Redesigning a minibinder against phosphoribosyl-ATP pyrophosphohydrolase

The target was phosphoribosyl-ATP pyrophosphohydrolase, an enzyme of histidine biosynthesis. Its site was mostly helical, lined with glutamates and aspartates alongside some aromatic and aliphatic side chains and a short run of asparagines.

Target sequence: MKKQLESVKKFHEIYQLGYAKRPQASLGFDKNKLRFELMKEENEEYLEAVSNNNLHDVADALGDMLYILCGTIIEHGLQDQMEQIFDEIHQSNMSKLDDKGQPIYRNDGKVMKGPHYFKPDFSKIL

The starting minibinder, 86 residues long: QSIALFYYLLRKFKKRVRSAARNAAERAAAGESPAEVEAKAQANLRKILARRREKMSKFNPEFAGMSNAELKNTLLTMNDDGPIVQ

Folding the sequences together gives this model.
């Protein structure tokens, strides 16, 4: 994660796009909307690539999604927290397992929460 | 209506058209019939142009009234040296 965030941070530095030095929830409406529209475009290109059965275009769309996500992270100033945030989310997801380390499924295939489930808590990270 | 977003979308359009041409060439080289290659290429291009018309019309309503041929030519020949964002 850190390598990708540093690469995108370098791109923002070279192109004078900037980034936040500390975490912040809002970039202002115009920048928030811009980040949304960049993500939306790549999400739509992913679906198009899959519908065309084109592996090159799938890889390209997924790579661009990651690049834009990293750009959005550093604009929100979360570059130093994102690895811990991801690990907290991962541990929360893994806490859905039962006491034997096995998934629990509902009749419709939905993953259920085991007895030791905990919600992600970012209070010690942010 | 961000100027940086307009140029991002323009660059993505040009990239998509090049990729569509490459995909068609690969299908032809793999032995898919010329009729199937052409039909899929035209369907793909129509989808690309429909999405670009919708998005670009938010910046300039004149794009909404262009034919597919006009829109494709206009966007492919447009200078894309504007502001960069990723």
């Amino acid at each position: 994660m850190k390598k990708q965030l540093e690469s995108v941070k370098k791109f923002h530095e070279i192109y004078q796009l900037g980034y936040a030095k500390r975490p912040q929830a809002s970039l202002g409406f115009d920048k928030n909307k811009l980040r949304f529209e960049l993500m939306k475009e790549e999400n739509e290109e992913y679906l198009e690539a899959v519908s065309n059965n084109n592996l090159h275009d799938v890889a390209d769309a997924l790579g661009d999604m990651l690049y834009i996500l990293c750009g959005t992270i550093i604009e929100h100033g979360l570059q130093d927290q994102m690895e811990q945030i991801f690990d907290e989310i991962h541990q929360s997801n893994m806490s859905k397992l039962d006491d034997k380390g096995q998934p629990i499924y509902r009749n419709d295939g939905k993953v259920m929460k085991g007895p030791h489930y905990f919600k992600p808590d970012f209070s010690k990270i942010l | 209506q961000s100027i940086a977003l307009f140029y991002y979308l323009l660059r993505k359009f040009k990239k998509r058209v090049r990729s569509a041409a490459r995909n068609a060439a690969e299908r032809a080289a793999a032995g898919e019939s010329p009729a199937e290659v052409e039909a899929k290429a035209q369907a793909n291009l129509r989808k690309i142009l429909a999405r670009r018309r919708e998005k670009m019309s938010k910046f300039n309503p004149e794009f909404a009234g262009m034919s597919n041929a006009e829109l494709k030519n206009t966007l492919l020949t447009m200078n894309d040296d504007g502001p960069i964002v990723q």

All structures and binding effects described here were computed, and none was measured. Each variant was built on the incumbent, the best design up to that point. Swapped residues always belong to the binder, and their contact partners to the target.

The first variant combined Leu5 to Gln, Lys12 to Glu and Asn23 to Arg, all in helix 1. Leu5 had rested on Leu34 and Glu37, Lys12 had formed salt bridges with Glu42, Glu45 and Asp64, and Asn23 had hydrogen-bonded to Asn54. Against the incumbent, its predicted hold was far looser. No reliable binding geometry emerged. A carboxylate among the target's acids was a likely culprit, though the swaps were not separated.

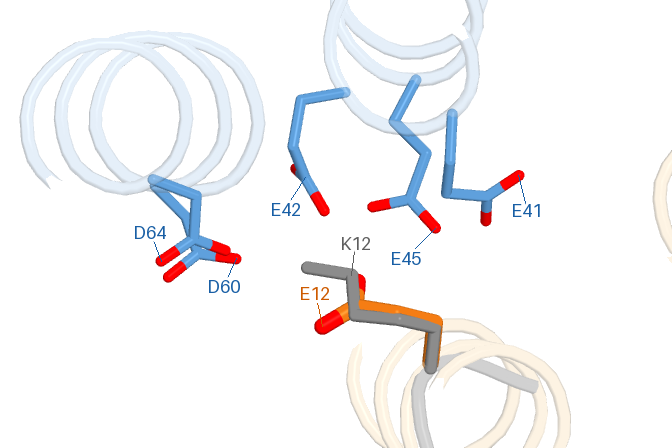
Lys12 to Glu, overlaid on the earlier pose, with the old side chain gray, the new one orange, and target Glu41, Glu42, Glu45, Asp60 and Asp64 blue. Throughout, dashed lines are the polar contacts of just the one model drawn; the text goes by what most predictions agree on, which may be fewer bonds.

Next, Asn23 to Lys changed the partner of Asn54, while Arg51 to His, in helix 2, replaced a residue bridging Glu41, Glu44, Glu45 and Glu48. With these applied, predicted binding was roughly maintained, and the incumbent stayed. Lys23 reached the Asn53 backbone, and His51 hydrogen-bonded to Glu41. A new bridge from binder Arg52 to Glu45 may have helped compensate.

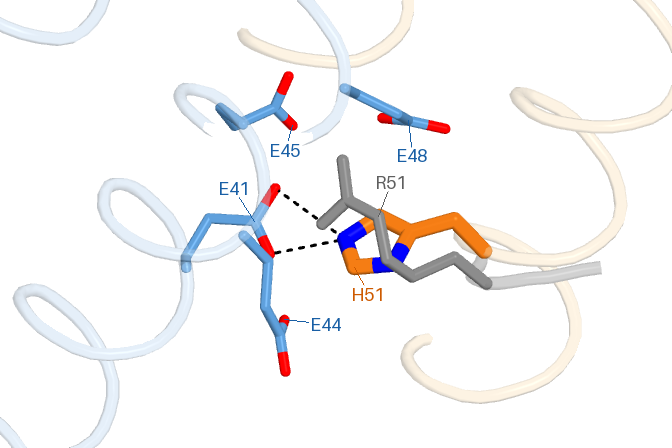
Arg51 to His, with target Glu41, Glu44, Glu45 and Glu48.

Leu9 to Asp and Arg27 to His altered helix 1, where the leucine lay against Glu41 and the arginine grazed Asn52. The modelled interface became weaker. His27 had no lasting partner, and Asp9 put a negative charge beside Glu41, probably trading packing for repulsion.

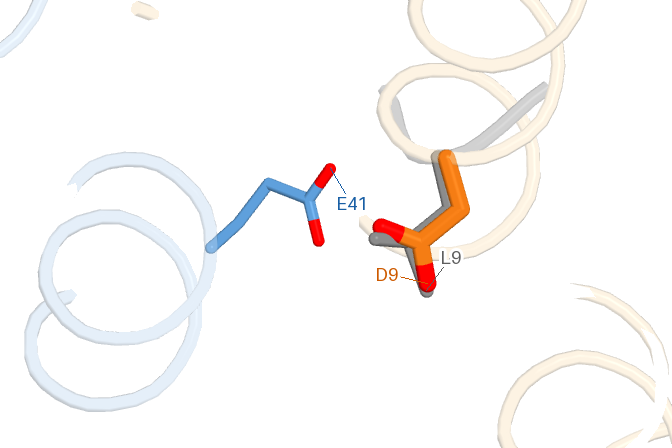
Leu9 to Asp, beside target Glu41.

In helix 2, Asn44 to Asp and Arg52 to Val replaced residues that hydrogen-bonded to Asn52 and paired with Glu41, respectively. This variant was expected to bind less strongly. Asp44 only brushed Asn52, and Val52 made no consistent contact. Both swaps also made the binder more negative, which plausibly suited this acidic surface poorly.

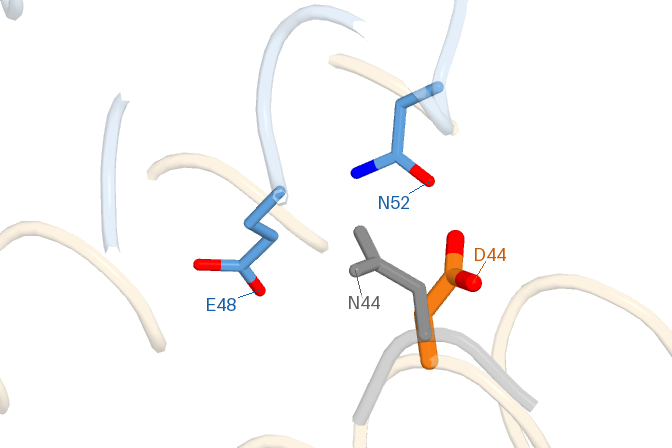
Asn44 to Asp, with target Glu48 and Asn52.

Leu5 to Asp came with Lys55 to His. The leucine had covered Leu34 and Glu37, and the lysine, in helix 2, had bridged Glu41 and Glu44. This binder fell far short of the incumbent in the predictions and could not be placed with confidence. Aspartate presumably suited neither of the leucine's neighbours, and a mostly neutral histidine would replace lysine's charge poorly.

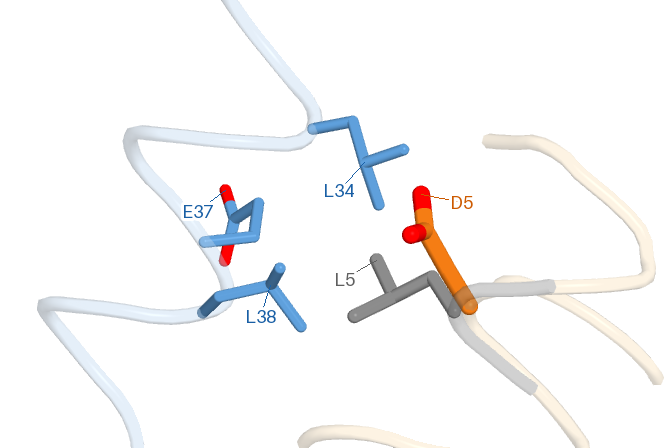
Leu5 to Asp, overlaid on the earlier pose, with target Leu34, Glu37 and Leu38.

Arg16 to Pro changed a helix 1 residue that lay across Glu45 and paired with Glu48 and Asp57, while Lys55 to Ile changed the partner of Glu41 and Glu44. Together they rendered the binder far less potent in the calculation, with no dependable pose. Proline lacks the backbone hydrogen-bond donor a helix needs and may have distorted it, while isoleucine could form no salt bridges.

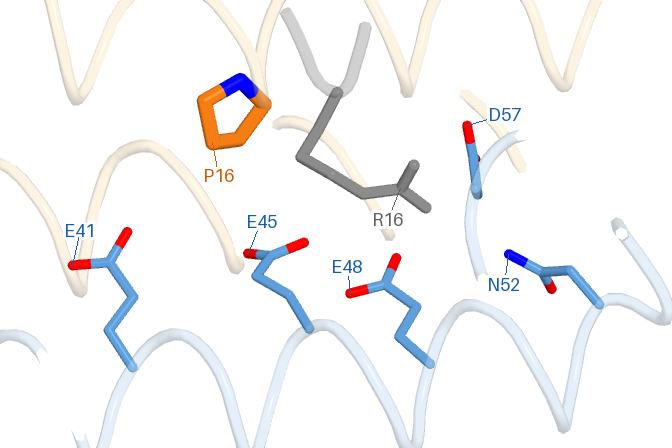
Arg16 to Pro, with target Glu45, Glu48 and Asp57 among the residues drawn.

Lys55 to Arg revisited the bridges to Glu41 and Glu44, alongside Ile84 to Thr in the tail, where isoleucine leaned on Phe11 and Tyr15. The computed hold was looser than the incumbent's. Arg55 paired with Glu37 and Glu41 but came close to the target's positive Lys40, and Thr84 kept both aromatic partners with less nonpolar surface. Either could explain the loss.

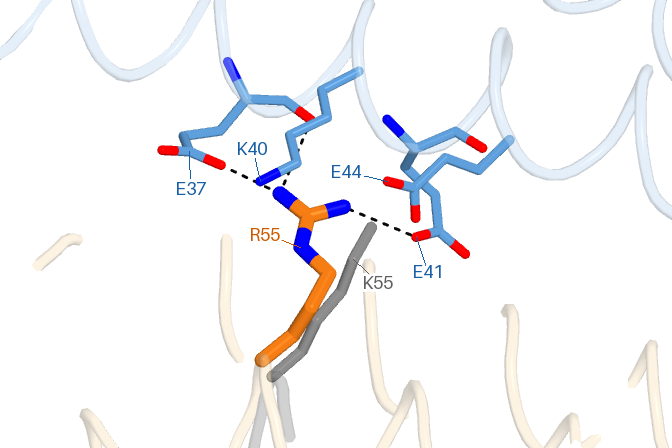
Lys55 to Arg, with target Glu37, Lys40, Glu41 and Glu44.

Arg16 to Ser was paired with Gln86 to Met. The arginine had bridged Glu48 and Asp57, and the terminal glutamine had nestled against Phe11 and Tyr67, with a backbone hydrogen bond to Arg35. Predicted binding was enhanced, and both swaps were carried forward. Ser16 hydrogen-bonded to Glu45, while Met86 kept the glutamine's contacts, reached Ile68 and added a backbone bond to His12. Methionine probably fitted this nonpolar patch better, although neither swap was tested alone.

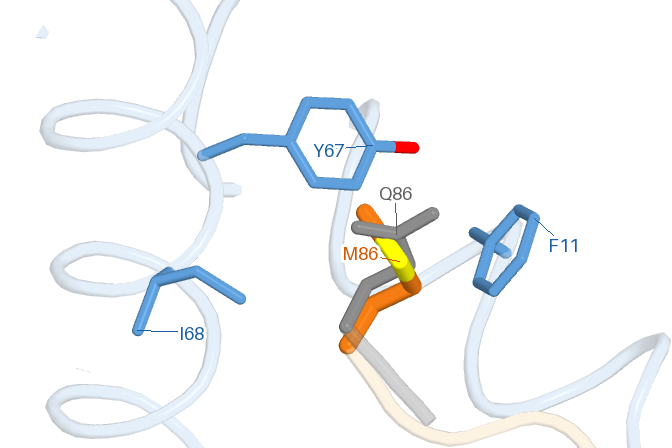
Gln86 to Met, with target Phe11, Tyr67 and Ile68.

On this new incumbent came Ser16 to Lys, Asn44 to Ser and Val85 to Asp. Ser16 had bonded to Glu45, Asn44 had skimmed Asn52, and Val85, in the tail, had sat on Leu38. The modelled interface became much weaker. Ser44 lost touch, yet Lys16 bridged Glu45 and Glu48, and Asp85 bridged Lys31 and Arg35. Pressing that aspartate against Leu17 and Leu34, near Glu75, may have cost more than the bridges repaid.

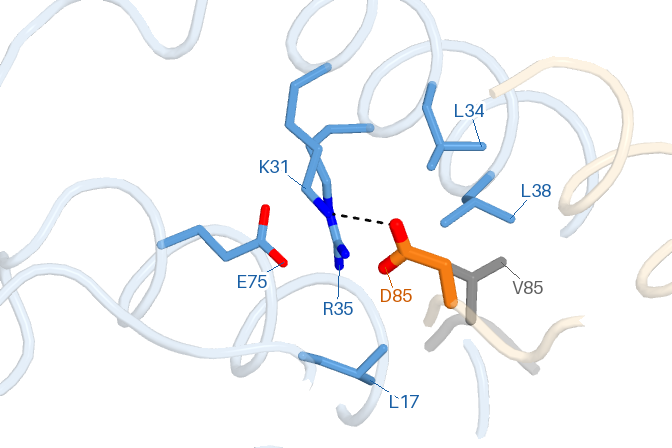
Val85 to Asp, with target Leu17, Lys31, Leu34, Arg35, Leu38 and Glu75.

Ser16 to Arg restored the original residue beside Glu45, and Asn23 to Tyr replaced a side chain then bonded to Asn54 and Asp57. The variant was expected to bind about as strongly and was not adopted. Arg16 bridged Glu45 and Asp57, and Tyr23 lay on Asn54 while bonding to the backbone of Asn52 and Asn53. This hinted that serine at binder position 16 was not essential to the earlier gain.

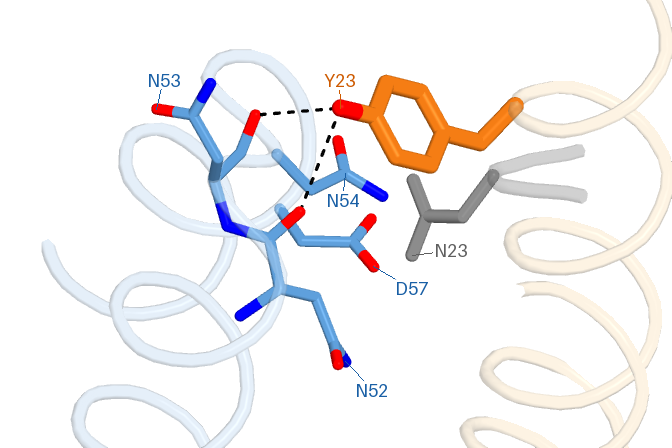
Asn23 to Tyr, with target Asn52, Asn53, Asn54 and Asp57.

Tyr8 to Leu and Ile48 to Lys changed both helices. The tyrosine had spanned Leu38, Glu41 and Ile68 and hydrogen-bonded to Glu42, whereas the isoleucine had scarcely met Glu48. This binder underperformed the incumbent in the predictions. Lys48 gained a bridge to Glu48, but Leu8 retained only Leu38, suggesting that the ring's reach and hydroxyl were missed.

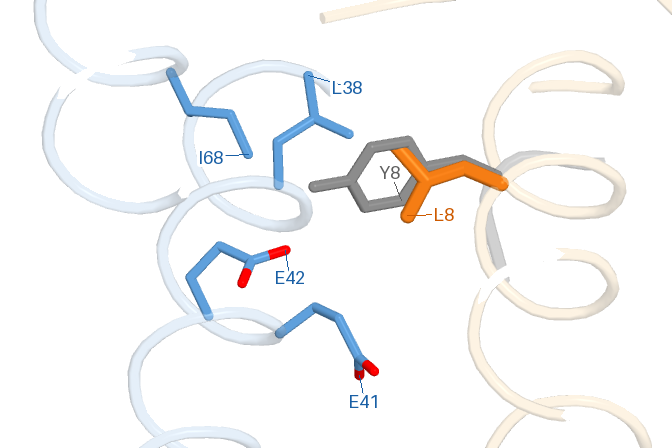
Tyr8 to Leu, with target Leu38, Glu41, Glu42 and Ile68.

Arg22 to Tyr and Glu26 to Ile, in helix 1, accompanied Met86 to His. Arg22 had paired with Asp57, Glu26 had bonded to Asn54, and Met86 had lain against Phe11, Tyr67 and Ile68. The swaps made the binder more potent as modelled, and it became the incumbent. Tyr22 only grazed Asn54, Ile26 settled on Asn53 and Asn54, and His86 kept methionine's packing while hydrogen-bonding to Asp64. That bond, the added packing and the removal of an acid could each have contributed.

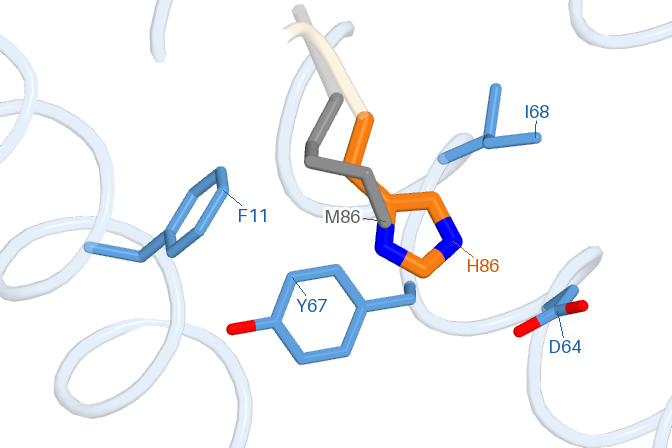
Met86 to His, with target Phe11, Asp64, Tyr67 and Ile68.

Ser2 to Lys altered a loop residue in glancing contact with Leu34, and Asn23 to Ser shortened one touching Asn52 and bonded to Asn54. Judged against the incumbent, the predicted hold was far looser. Neither new residue kept a partner, and binder Arg27 lost its bonds to Ser51 and Asn52. Serine may have been too short to secure this end of helix 1.

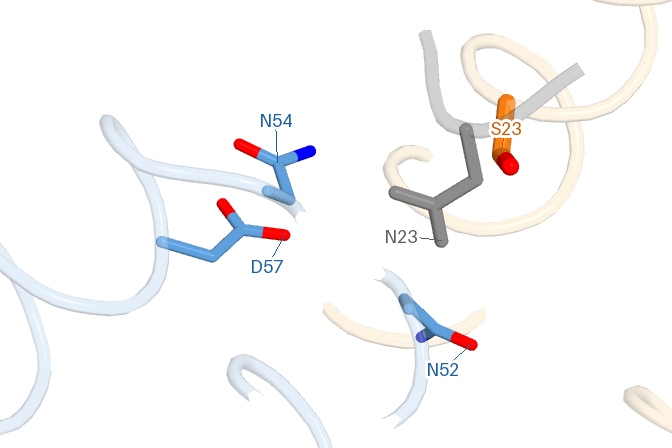
Asn23 to Ser, with target Asn52, Asn54 and Asp57.

Leu5 to Ile, Arg51 to Glu and Val85 to Phe came together. Leu5 had contacted Leu34 and Glu37, Arg51 the glutamates from Glu41 to Glu48, and Val85 both Leu34 and Leu38. Computed binding was sharply reduced. Ile5 shifted to Glu37 and Leu38, Phe85 to Leu17 and Leu34, and binder His86 lost Asp64 and Ile68. Glu51 faced Glu44 with its bridges gone, so charge reversal was a likely cause, perhaps compounded by a disturbed tail.

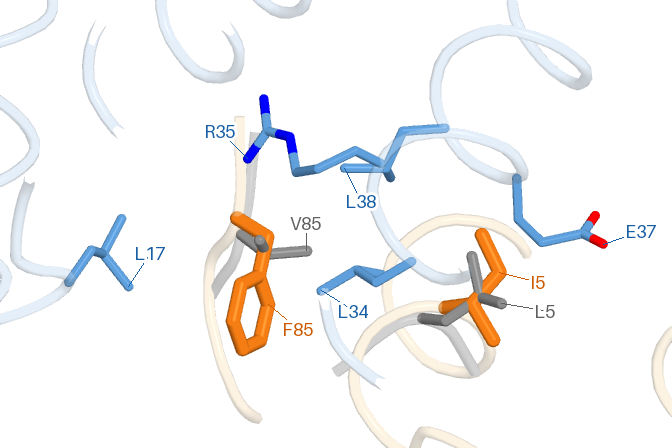
Val85 to Phe and Leu5 to Ile, with target Leu17, Leu34, Arg35, Glu37 and Leu38.

Ser19 to Lys, Arg27 to Asn and His86 to Phe each replaced a hydrogen-bonding residue: Ser19 had engaged Asp57, Arg27 both Asn52 and the Ser51 backbone, and His86 Asp64. The predicted interface became weaker. Lys19 bridged Asp60, but Asn27 fell out of contact, and Phe86 kept the nonpolar packing without the Asp64 bond. The lost hydrogen bonds plausibly outweighed the new bridge.

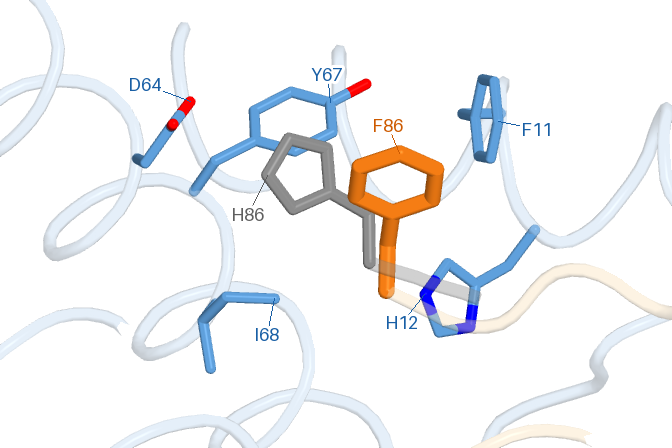
His86 to Phe, with target Phe11, His12, Asp64, Tyr67 and Ile68.

Lys12 to Asp and Lys15 to Met changed neighbouring turns of helix 1. Lys12 had bridged Glu42, Asp60 and Asp64, and Lys15 had bridged Asp57 and Asp60. The variant was expected to bind far less strongly, and no convincing complex formed. As with glutamate earlier, an acid at binder position 12 was probably repelled, here with a neighbouring positive charge gone too.

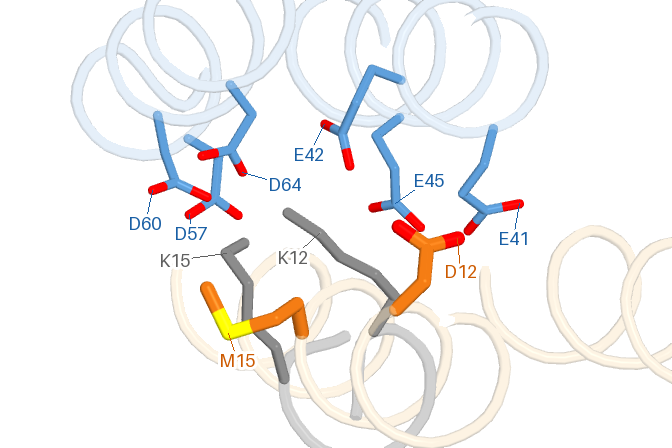
Lys12 to Asp and Lys15 to Met, overlaid on the earlier pose, with target Glu41, Glu42, Glu45, Asp57, Asp60 and Asp64.

Another variant combined Leu5 to Phe, Tyr8 to Met and His86 to Phe. Leu5 had rested on Leu34 and Glu37, Tyr8 had engaged Leu38, Glu41 and Glu42, and His86 had bonded to Asp64 beside the aromatic patch. In the model, this binder trailed the incumbent badly. Phe5 added Leu38, but Met8 held only Glu41, and Phe86 lacked both Asp64 and Ile68. Losing two rings that both packed and hydrogen-bonded seemed the likeliest explanation.

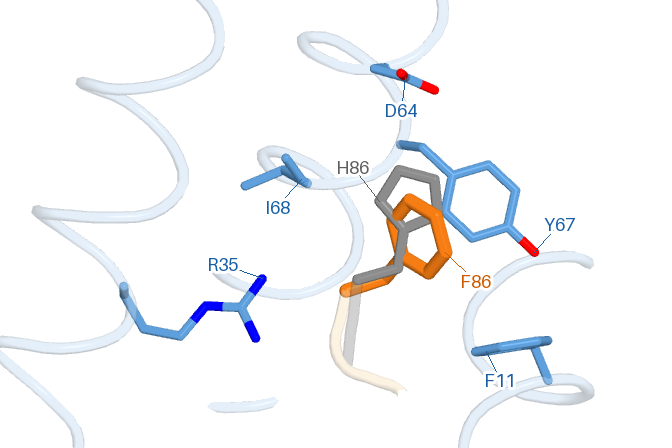
His86 to Phe, with target Phe11, Arg35, Asp64, Tyr67 and Ile68.

Leu5 to Lys and Lys55 to Tyr replaced the leucine on Leu34 and Glu37 and the lysine bridging Glu41 and Glu44. They rendered the binder far less potent by prediction and left its placement uncertain, so there were no contacts to explain the result. Lost nonpolar packing and lost salt bridges were both plausible causes.

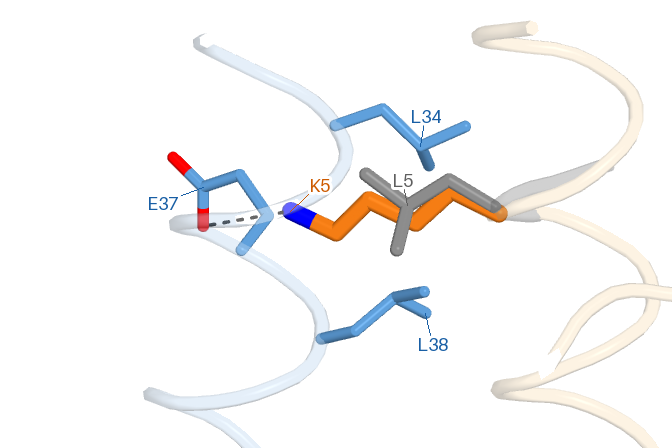
Leu5 to Lys, with target Leu34, Glu37 and Leu38.

The best design overall carried Arg16 to Ser, Arg22 to Tyr, Glu26 to Ile and Gln86 to His, the last by way of methionine. Its interface was modelled with confidence, and its predicted binding was far better than the starting design's.

Final sequence: QSIALFYYLLRKFKKSVRSAAYNAAIRAAAGESPAEVEAKAQANLRKILARRREKMSKFNPEFAGMSNAELKNTLLTMNDDGPIVH

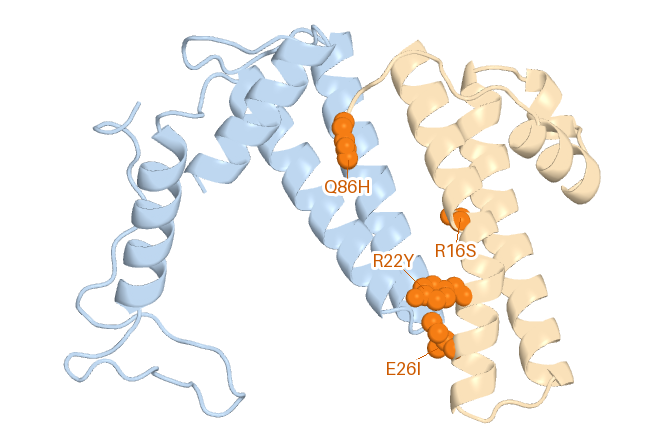
The final complex, with the target pale blue, the binder pale orange and side chains that differ from the start as orange spheres.

The predictions favored a binder that met the target's acids with well-placed positive charges: Lys12 and Lys15 on helix 1, and Arg51, Arg52 and Lys55 on helix 2, although histidine at 51 was tolerated in one pairing. Beside these they favored nonpolar Leu5, Leu9, Ile84 and Val85, and rings able both to pack and to hydrogen-bond, Tyr8 and His86. Near the target's asparagines, the best design used Ile26 and Arg27, while binder position 23 accepted asparagine, lysine or tyrosine.

Since the swaps came in groups, the warnings remain inferences. The predictions disfavored acids facing the target's carboxylates, polar or charged residues at the binder's nonpolar positions, proline within helix 1, and shorter side chains that gave up hydrogen bonds. A new salt bridge was no guarantee of better predicted binding when it came with the loss of existing contacts.